Designing a nanobody against human HMCES

The target is human abasic site processing protein HMCES: CGRTSCHLPRDVLTRACAYQDRRGQQRLPEWRDPDKYCPSYNKSPQSNSPVLLSRLHFEKDADSSERIIAPMRWGLVPSWFKESDPSKLQFNTTNCRSDTVMEKRSFKVPLGKGRRCVVLADGFYEWQRCQGTNQRQPYFIYFPQIKTEKSGSIGAADSPENWEKVWDNWRLLTMAGIFDCWEPPEGGDVLYSYTIITVDSCKGLSDIHHRMPAILDGEEAVSKWLDFGEVSTQEALKLIHPTENITFHAVSSVVNNSRNNTPECLAPV

The starting nanobody, numbered sequentially along its chain, is: EVQLVESGGRLVRTGGSLRLSCAASGFTFSTYAMGWFRQAPGKEREVVAAISWSGGITWHADFVKGRFTISRDNAKNTVYLQMNSLKPEDTAVYYCAARSYRLYDSPKEYDYWGQGTQVTVSS

Predicted structure:
């Protein structure tokens, strides 16, 4: 998983993240650093994307079931990294394999500190490789959506009415992540960055790609992954598995160039 | 203190029309999606129609498309179900339900429920 769409305006995104805390109170997540949110149909590693995490990471004695939403850098920068430029990290932290997470220092250490997050997206892209050809077919992959009245066309040349009909009720993809906090050696703000945990693909996706992000399907899974105050690392890791509750459609090669940020990136072909 | 109160259920003849109302109080109505559900004796509760918090998105079950219309009036804190071309199989207790912002097609996703209003459609 190395490309996502996360294009909703902040207010629409926040409403899509409405949740109940452990006491049953309806809440919206509280933003941190909202000005760093950069919506796009075509997000790549090193860009910022919003994640959910427990309020307890920021406030002593906070209710660990309450959620913060914050943009973080995609591509985990370990707290021990010594160079001044994160792009000089000599290994790829875009993804973290679930079968080796407890063997890799870059992921084991922050996981042990309870630094679990939920990575938000409209969905993700994967490229299907065909034997004997240079062509790769991109697909947009997402949760099944409720088909509402006058369903808009995903990715059509947008009117506000079409956009609203597709996206105002969109179920966001929720992926399991690990984050870390890095203090630049020359000073400045702490850098929050994340990796997406991956698993073997479910049967429905195996013809497209052999790996998929670890998807947290439903509020129970999301709450348990986030709640490092009440849910141990060992219990949380039981949430990490493939899911068949996923759908997809083929898209054009417009998405191949990460500079293209248009609805055509995810439009069905 | 959250209350959803359905009204308008009664006996009607096949082919008739009926309008159900649900008055809401105890929460900020304009931030909630609303749904109409029904339950016939011996059957599971099923979604009939749903409407988003703003009213901009609606959903109707296939068995009522073209016959029932959900709507809302945020100024009056009320959601409606206009029921036309009624059939005996529409006989059920009809419930109104609410959840934050987005509509869903499953009863388990809704947090607040009314007590229901009986609709009976005679042959």
């Amino acid at each position: 998983c190395g490309r996502t769409s996360c294009h909703l305006p902040r207010d629409v995104l926040t409403r899509a993240c409405a949740y109940q805390d452990r006491r049953g109170q309806q809440r919206l997540p509280e933003w941190r650093d909202p000005d760093k949110y950069c919506p796009s149909y075509n997000k790549s590693p090193q860009s910022n994307s919003p994640v959910l995490l427990s309020r307890l990471h920021f406030e002593k004695d906070a209710d660990s079931s309450e959620r913060i939403i914050a943009p973080m850098r995609w591509g985990l920068v370990p707290s021990w990294f010594k160079e001044s430029d994160p792009s000089k990290l000599q290994f790829n932290t875009t993804n973290c394999r679930s079968d080796t997470v407890m063997e890799k220092r870059s992921f084991k250490v922050p996981l042990g500190k309870g630094r679990r997050c939920v990575v938000l997206a409209d969905g993700f892209y994967e490229w299907q490789r065909c034997q004997g050809t240079n062509q790769r077919q991109p697909y947009f992959i997402y949760f099944p959506q409720i088909k509402t009245e006058k369903s808009g066309s995903i990715g059509a040349a947008d009117s506000p009415e079409n956009w609203e009909k597709v996206w105002d009720n969109w179920r966001l993809l929720t992926m399991a992540g690990i984050f870390d906090c890095w203090e630049p050696p020359e000073g400045g703000d702490v850098l929050y960055s994340y990796t997406i945990i991956t698993v073997d693909s479910c049967k429905g996706l195996s013809d497209i790609h052999h790996r998929m992000p670890a998807i947290l399907d439903g509020e129970e899974a999301v709450s348990k992954w986030l709640d490092f105050g009440e849910v141990s690392t060992q219990e949380a890791l039981k949430l990490i598995h493939p899911t068949e509750n996923i759908t997809f459609h083929a898209v054009s090669s417009v998405v191949n160039n990460s500079r293209n940020n248009t609805p055509e990136c995810l439009a069905p072909v | 203190e959250v209350q959803l109160v359905e009204s308008g259920g009664r006996l009607v003849r096949t082919g008739g029309s009926l309008r159900l109302s649900c008055a809401a109080s105890g929460f900020t109505f304009s931030t909630y999606a609303m749904g109409w559900f029904r339950q016939a004796p011996g059957k599971e509760r099923e979604v009939v129609a749903a409407i988003s918090w703003s009213g901009g998105i609606t959903w109707h079950a296939d068995f009522v498309k073209g016959r029932f219309t959900i709507s809302r009036d945020n100024a009056k804190n009320t959601v409606y179900l206009q029921m036309n071309s009624l059939k005996p199989e529409d006989t059920a207790v009809y419930y109104c339900a609410a959840r934050s912002y987005r509509l869903y097609d499953s009863p388990k996703e809704y947090d607040y429920w009314g007590q229901g209003t009986q609709v009976t459609v005679s042959s």

All structures and outcomes here come from computed predictions of the interface, not from measurements.

1. R99K+R102S+L103F makes predicted binding far weaker. In the starting design, R102 in CDR3 hydrogen-bonds to the backbone of target A16 and W170, L103 rests against target I146 and N169, and R99 has no steady contact. The variant cannot be placed reliably, so the responsible substitution is unclear.

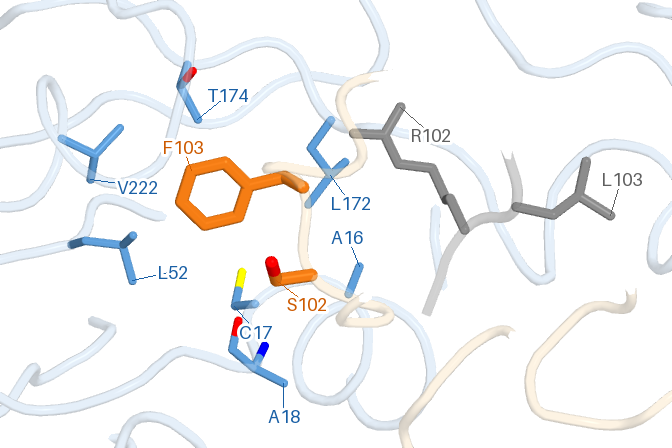
L103F and R102S, with the old binder overlaid on the new pose near target A16, C17 and A18 (old side chains gray, new orange, target blue). Dashes in these pictures mark polar contacts in a single prediction; the text goes by what most predictions agree on, which may be fewer bonds.

2. S100Q+R102Q is predicted to improve binding and becomes the parent sequence. Binder position 100 trades a hydrogen bond to target Q26 for packing against A18 and Q26. Q102 loses the bond to target A16 but keeps the W170 bond and the packing on A16 and N169, suggesting that a neutral amide suffices here.

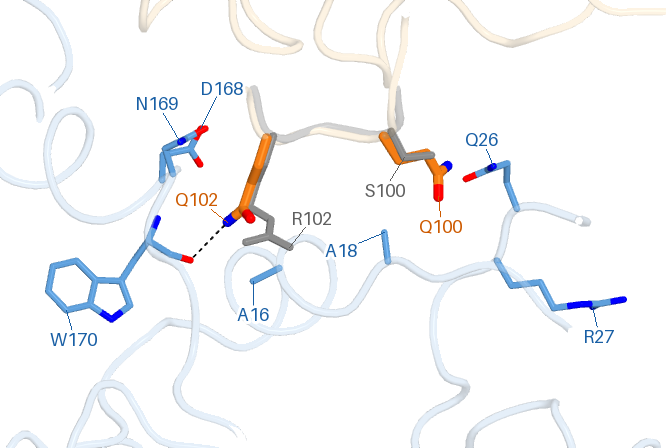
R102Q and S100Q with target A16, A18, Q26, N169 and W170.

3. With R99K+Q100G+L103F, predicted affinity decreases. F103 adds packing against target N169, but G100, lacking a side chain, only grazes target A18 and Q26. Target Q26 also exchanges binder partners D111 and Y112 for T31 and Y32, so a rearranged interface may be the cost.

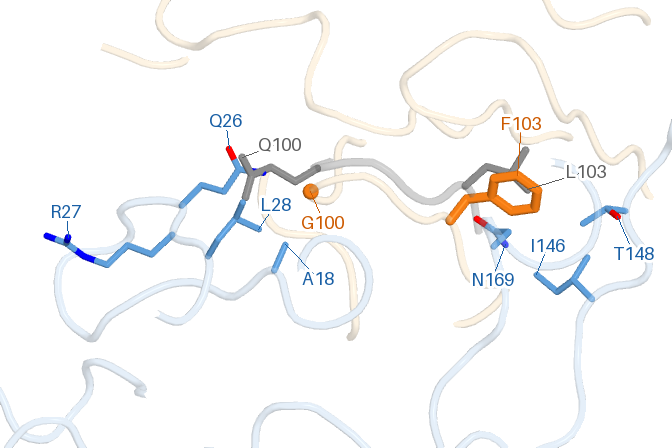
L103F and Q100G with target A18, Q26, I146 and N169.

4. S54H+L103M+K108S is expected to hurt binding. H54 in CDR2 gains hydrogen bonds to target E164 and D168, while position 108 stays out of contact. However, M103 loses leucine's contact with target I146, and Q100 and Y112 stop packing against target Q26, which may outweigh the gains.

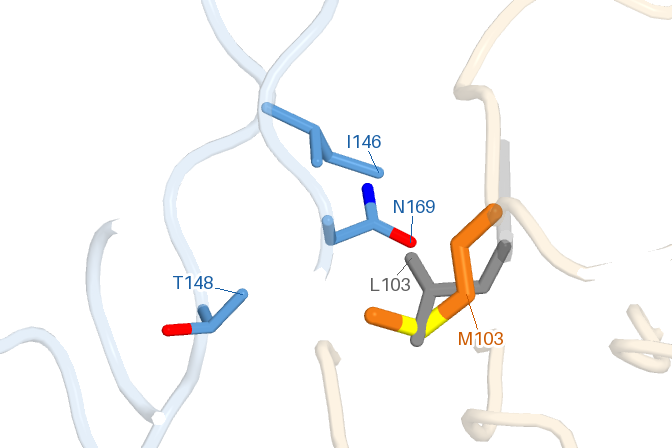
L103M with target I146, T148 and N169.

5. R99K+Q100V+L103F is predicted to be severely damaging. It alters side chains that touch target A18, Q26 and I146, but no trustworthy model of the complex emerges to explain the loss.

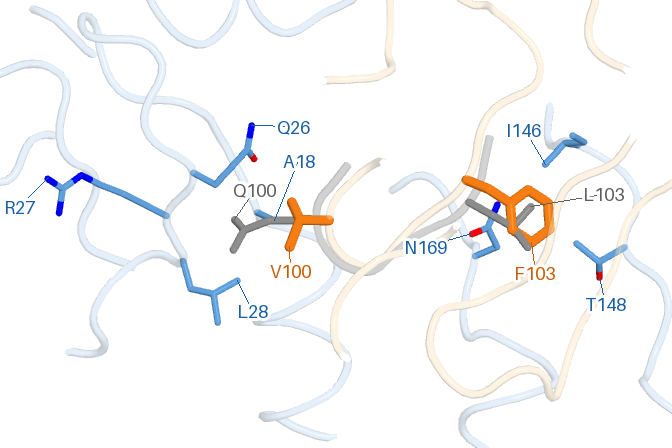
L103F and Q100V with target A18, Q26, I146 and N169.

6. T31E+Q100S leaves predicted binding about the same, so the parent sequence stays. Position 31 in CDR1 has no steady contact either way. S100 hydrogen-bonds to target Q26 in place of glutamine's packing, apparently an even exchange.

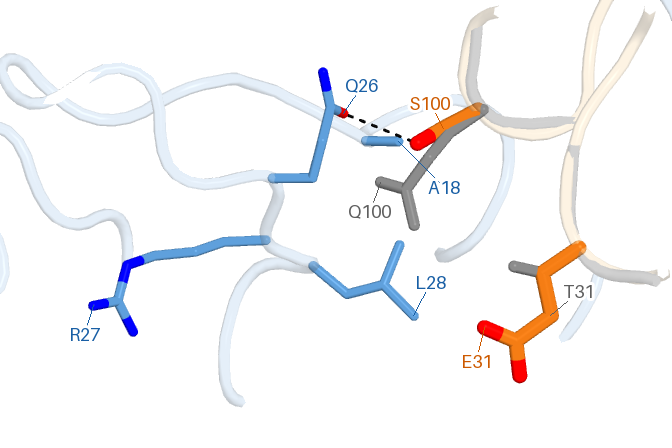
Q100S and T31E with target A18 and Q26.

7. For T58N+Q102Y+L103A, predicted affinity decreases sharply. All three original residues hydrogen-bond to the target, at E149, W170 and N169 respectively. Alanine may be too short to reach target I146, or tyrosine too bulky at 102, but without a reliable pose these remain guesses.

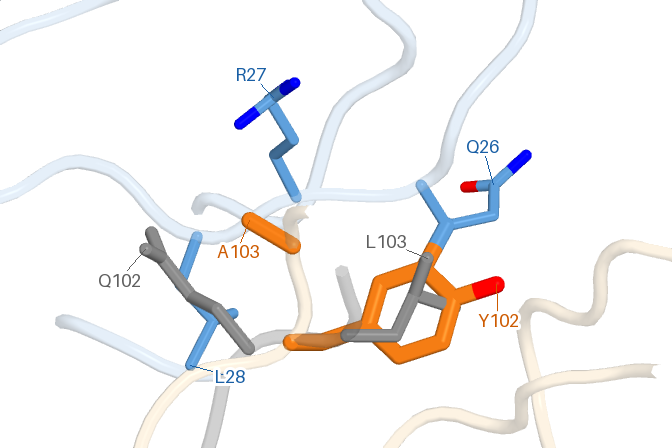
Q102Y and L103A, with the old binder overlaid on the new pose near target Q26, R27 and L28.

8. S54E+W59Y+Q100S+L103F+D111N gives stronger predicted binding, and all five substitutions enter the parent sequence. F103 spreads across target I146, T148 and N169, Y59 preserves the contact with I146, and N111 adds a hydrogen bond to target Q20. These gains may offset placing E54 near the like charge of target D168. Phenylalanine is evidently acceptable at 103, which casts suspicion on R99K, its companion in trials 1, 3 and 5, without isolating it.

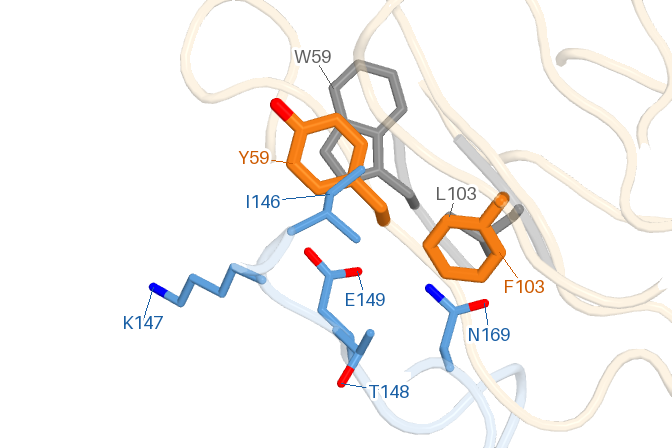
L103F and W59Y with target I146, T148 and N169.

9. T28D+E54H+Y59H is predicted to be tolerated, without benefit, and is not kept. H54 replaces the charge conflict at target D168 with a hydrogen bond, H59 adds a bond to the backbone of target K147, and D28 makes no lasting contact. These favorable-looking contacts do not explain the flat result.

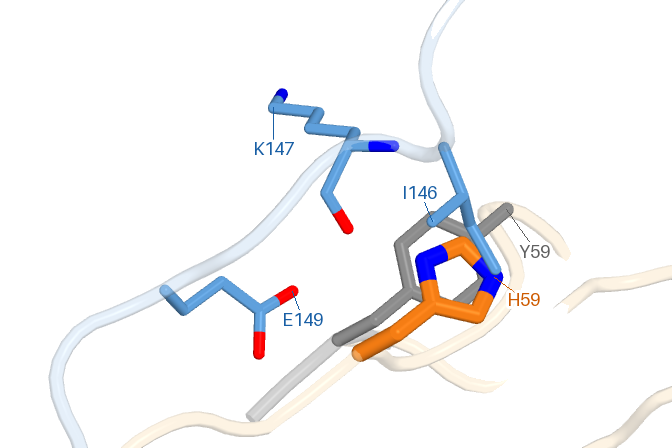
Y59H with target I146, K147 and E149.

10. T28D alone leaves predicted affinity essentially unchanged and is also dropped. Neither side chain engages the target from this CDR1 position, and the contact shifts elsewhere seem to matter little overall.

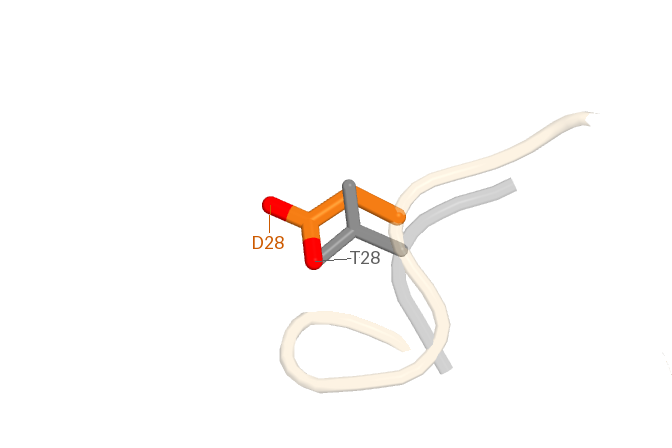
T28D, with no target residue near enough to draw.

11. S100P+F103M is predicted to be neutral, leaving the parent sequence in place. P100 packs against target A18 and Q26, which serine only brushes. M103 keeps target I146 and N169 but loses T148, so the effects may cancel.

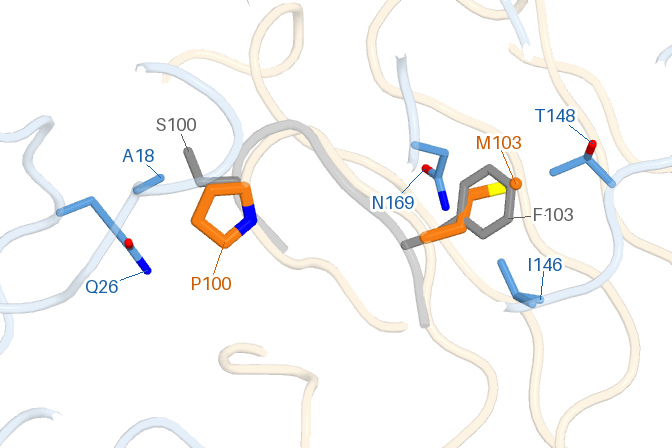
F103M and S100P with target A18, Q26, I146, T148 and N169.

12. With T58E+F103I+D105S+S106R+K108S, predicted affinity increases, making this the parent sequence. R106 forms a new salt bridge with target D217, despite lying near the positive target R171. E58 retains the backbone pairing with target E149, I103 and S105 both touch target I146, and S108 remains uninvolved. Binder T31 now bonds to target Q26, and E54 no longer crowds target D168. The salt bridge plausibly contributes, but no single substitution can be credited.

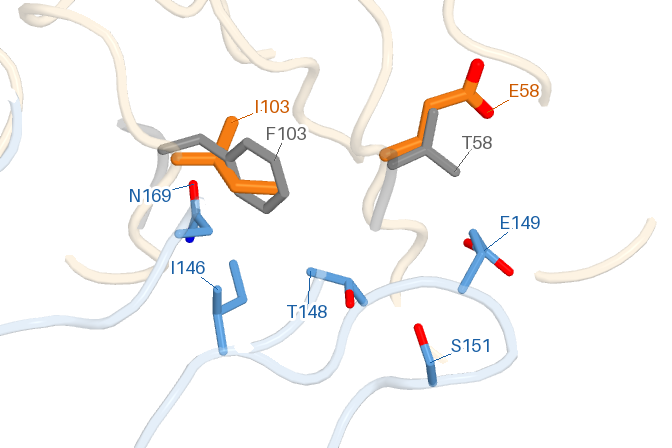
F103I and T58E with target I146, E149 and N169.

13. I103M on its own is predicted to impair binding. Methionine keeps the packing on target I146 and the backbone bond to N169, and even adds packing on N169. Elsewhere, binder T31 loses its bonds to target Q26 and I57 leaves target D168. The stiffer, branched isoleucine may seat the binder better.

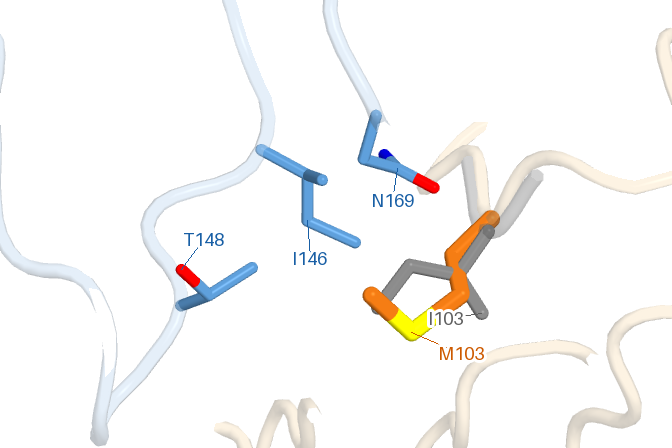
I103M with target I146, T148 and N169.

14. I103M+S105E yields weaker predicted binding. E105 touches target I146 as serine does, but M103 slips off it, and the same binder T31 and I57 contacts vanish. Glutamate does not rescue the methionine variant.

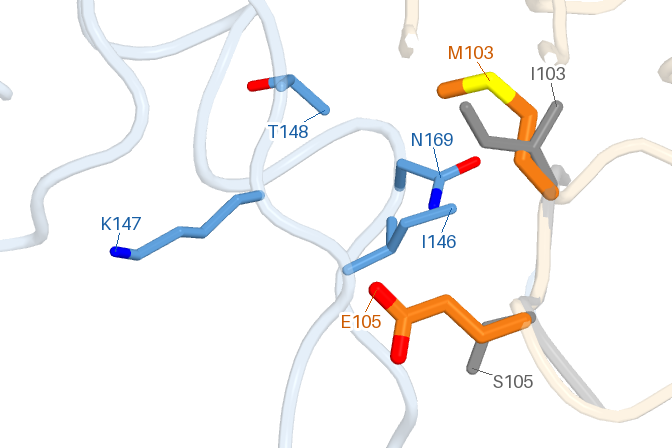
I103M and S105E with target I146, K147, T148 and N169.

15. R106K+Y112L is expected to hurt binding. K106 keeps the positive charge but loses the salt bridge to target D217, only skimming target N245. L112 lacks tyrosine's hydroxyl, and the hydrogen bond to target Q20 disappears. Either loss could account for the decline.

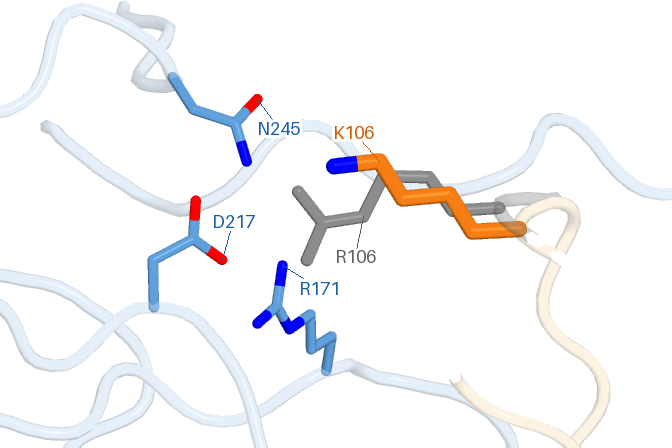
R106K with target R171, D217 and N245.

The best design is that of trial 12, with a confidently modelled interface and far stronger predicted binding than the start. It carries S54E+T58E+W59Y+R102Q+L103I+D105S+S106R+K108S+D111N: EVQLVESGGRLVRTGGSLRLSCAASGFTFSTYAMGWFRQAPGKEREVVAAISWEGGIEYHADFVKGRFTISRDNAKNTVYLQMNSLKPEDTAVYYCAARSYQIYSRPSEYNYWGQGTQVTVSS

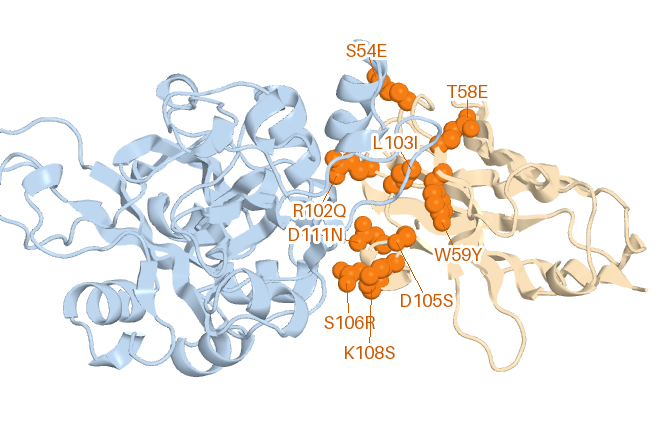
The final complex, with the target pale blue, the binder pale orange and the changed side chains as orange spheres.

The predictions favor a binder that surrounds target I146 with CDR2 and CDR3 side chains and adds polar contacts nearby. That means an aromatic ring at binder position 59 and a sizeable hydrophobic residue at 103, where isoleucine outperforms methionine and the backbone bonds to target N169. Binder W53 and Y101 cover target R15, I57 lies against target T148, D168 and N169, and H60 and the backbone of residue 58 hold target E149. Of these five positions, only 58 is varied.

Among the polar contacts, the predictions favor glutamine at binder 102 for the target W170 backbone, arginine at 106 for target D217, and asparagine at 111 with tyrosine at 112 for target Q20, although this evidence comes from combined substitutions. Binder position 100, facing target Q26, accepts serine, glutamine or proline, and a negative charge at 28 adds nothing. The clearest substitution to avoid is I103M. R99K, glycine or valine at 100, serine or tyrosine at 102, alanine at 103, T58N and R106K+Y112L also deserve caution, as they appear only in combinations with weaker predicted binding.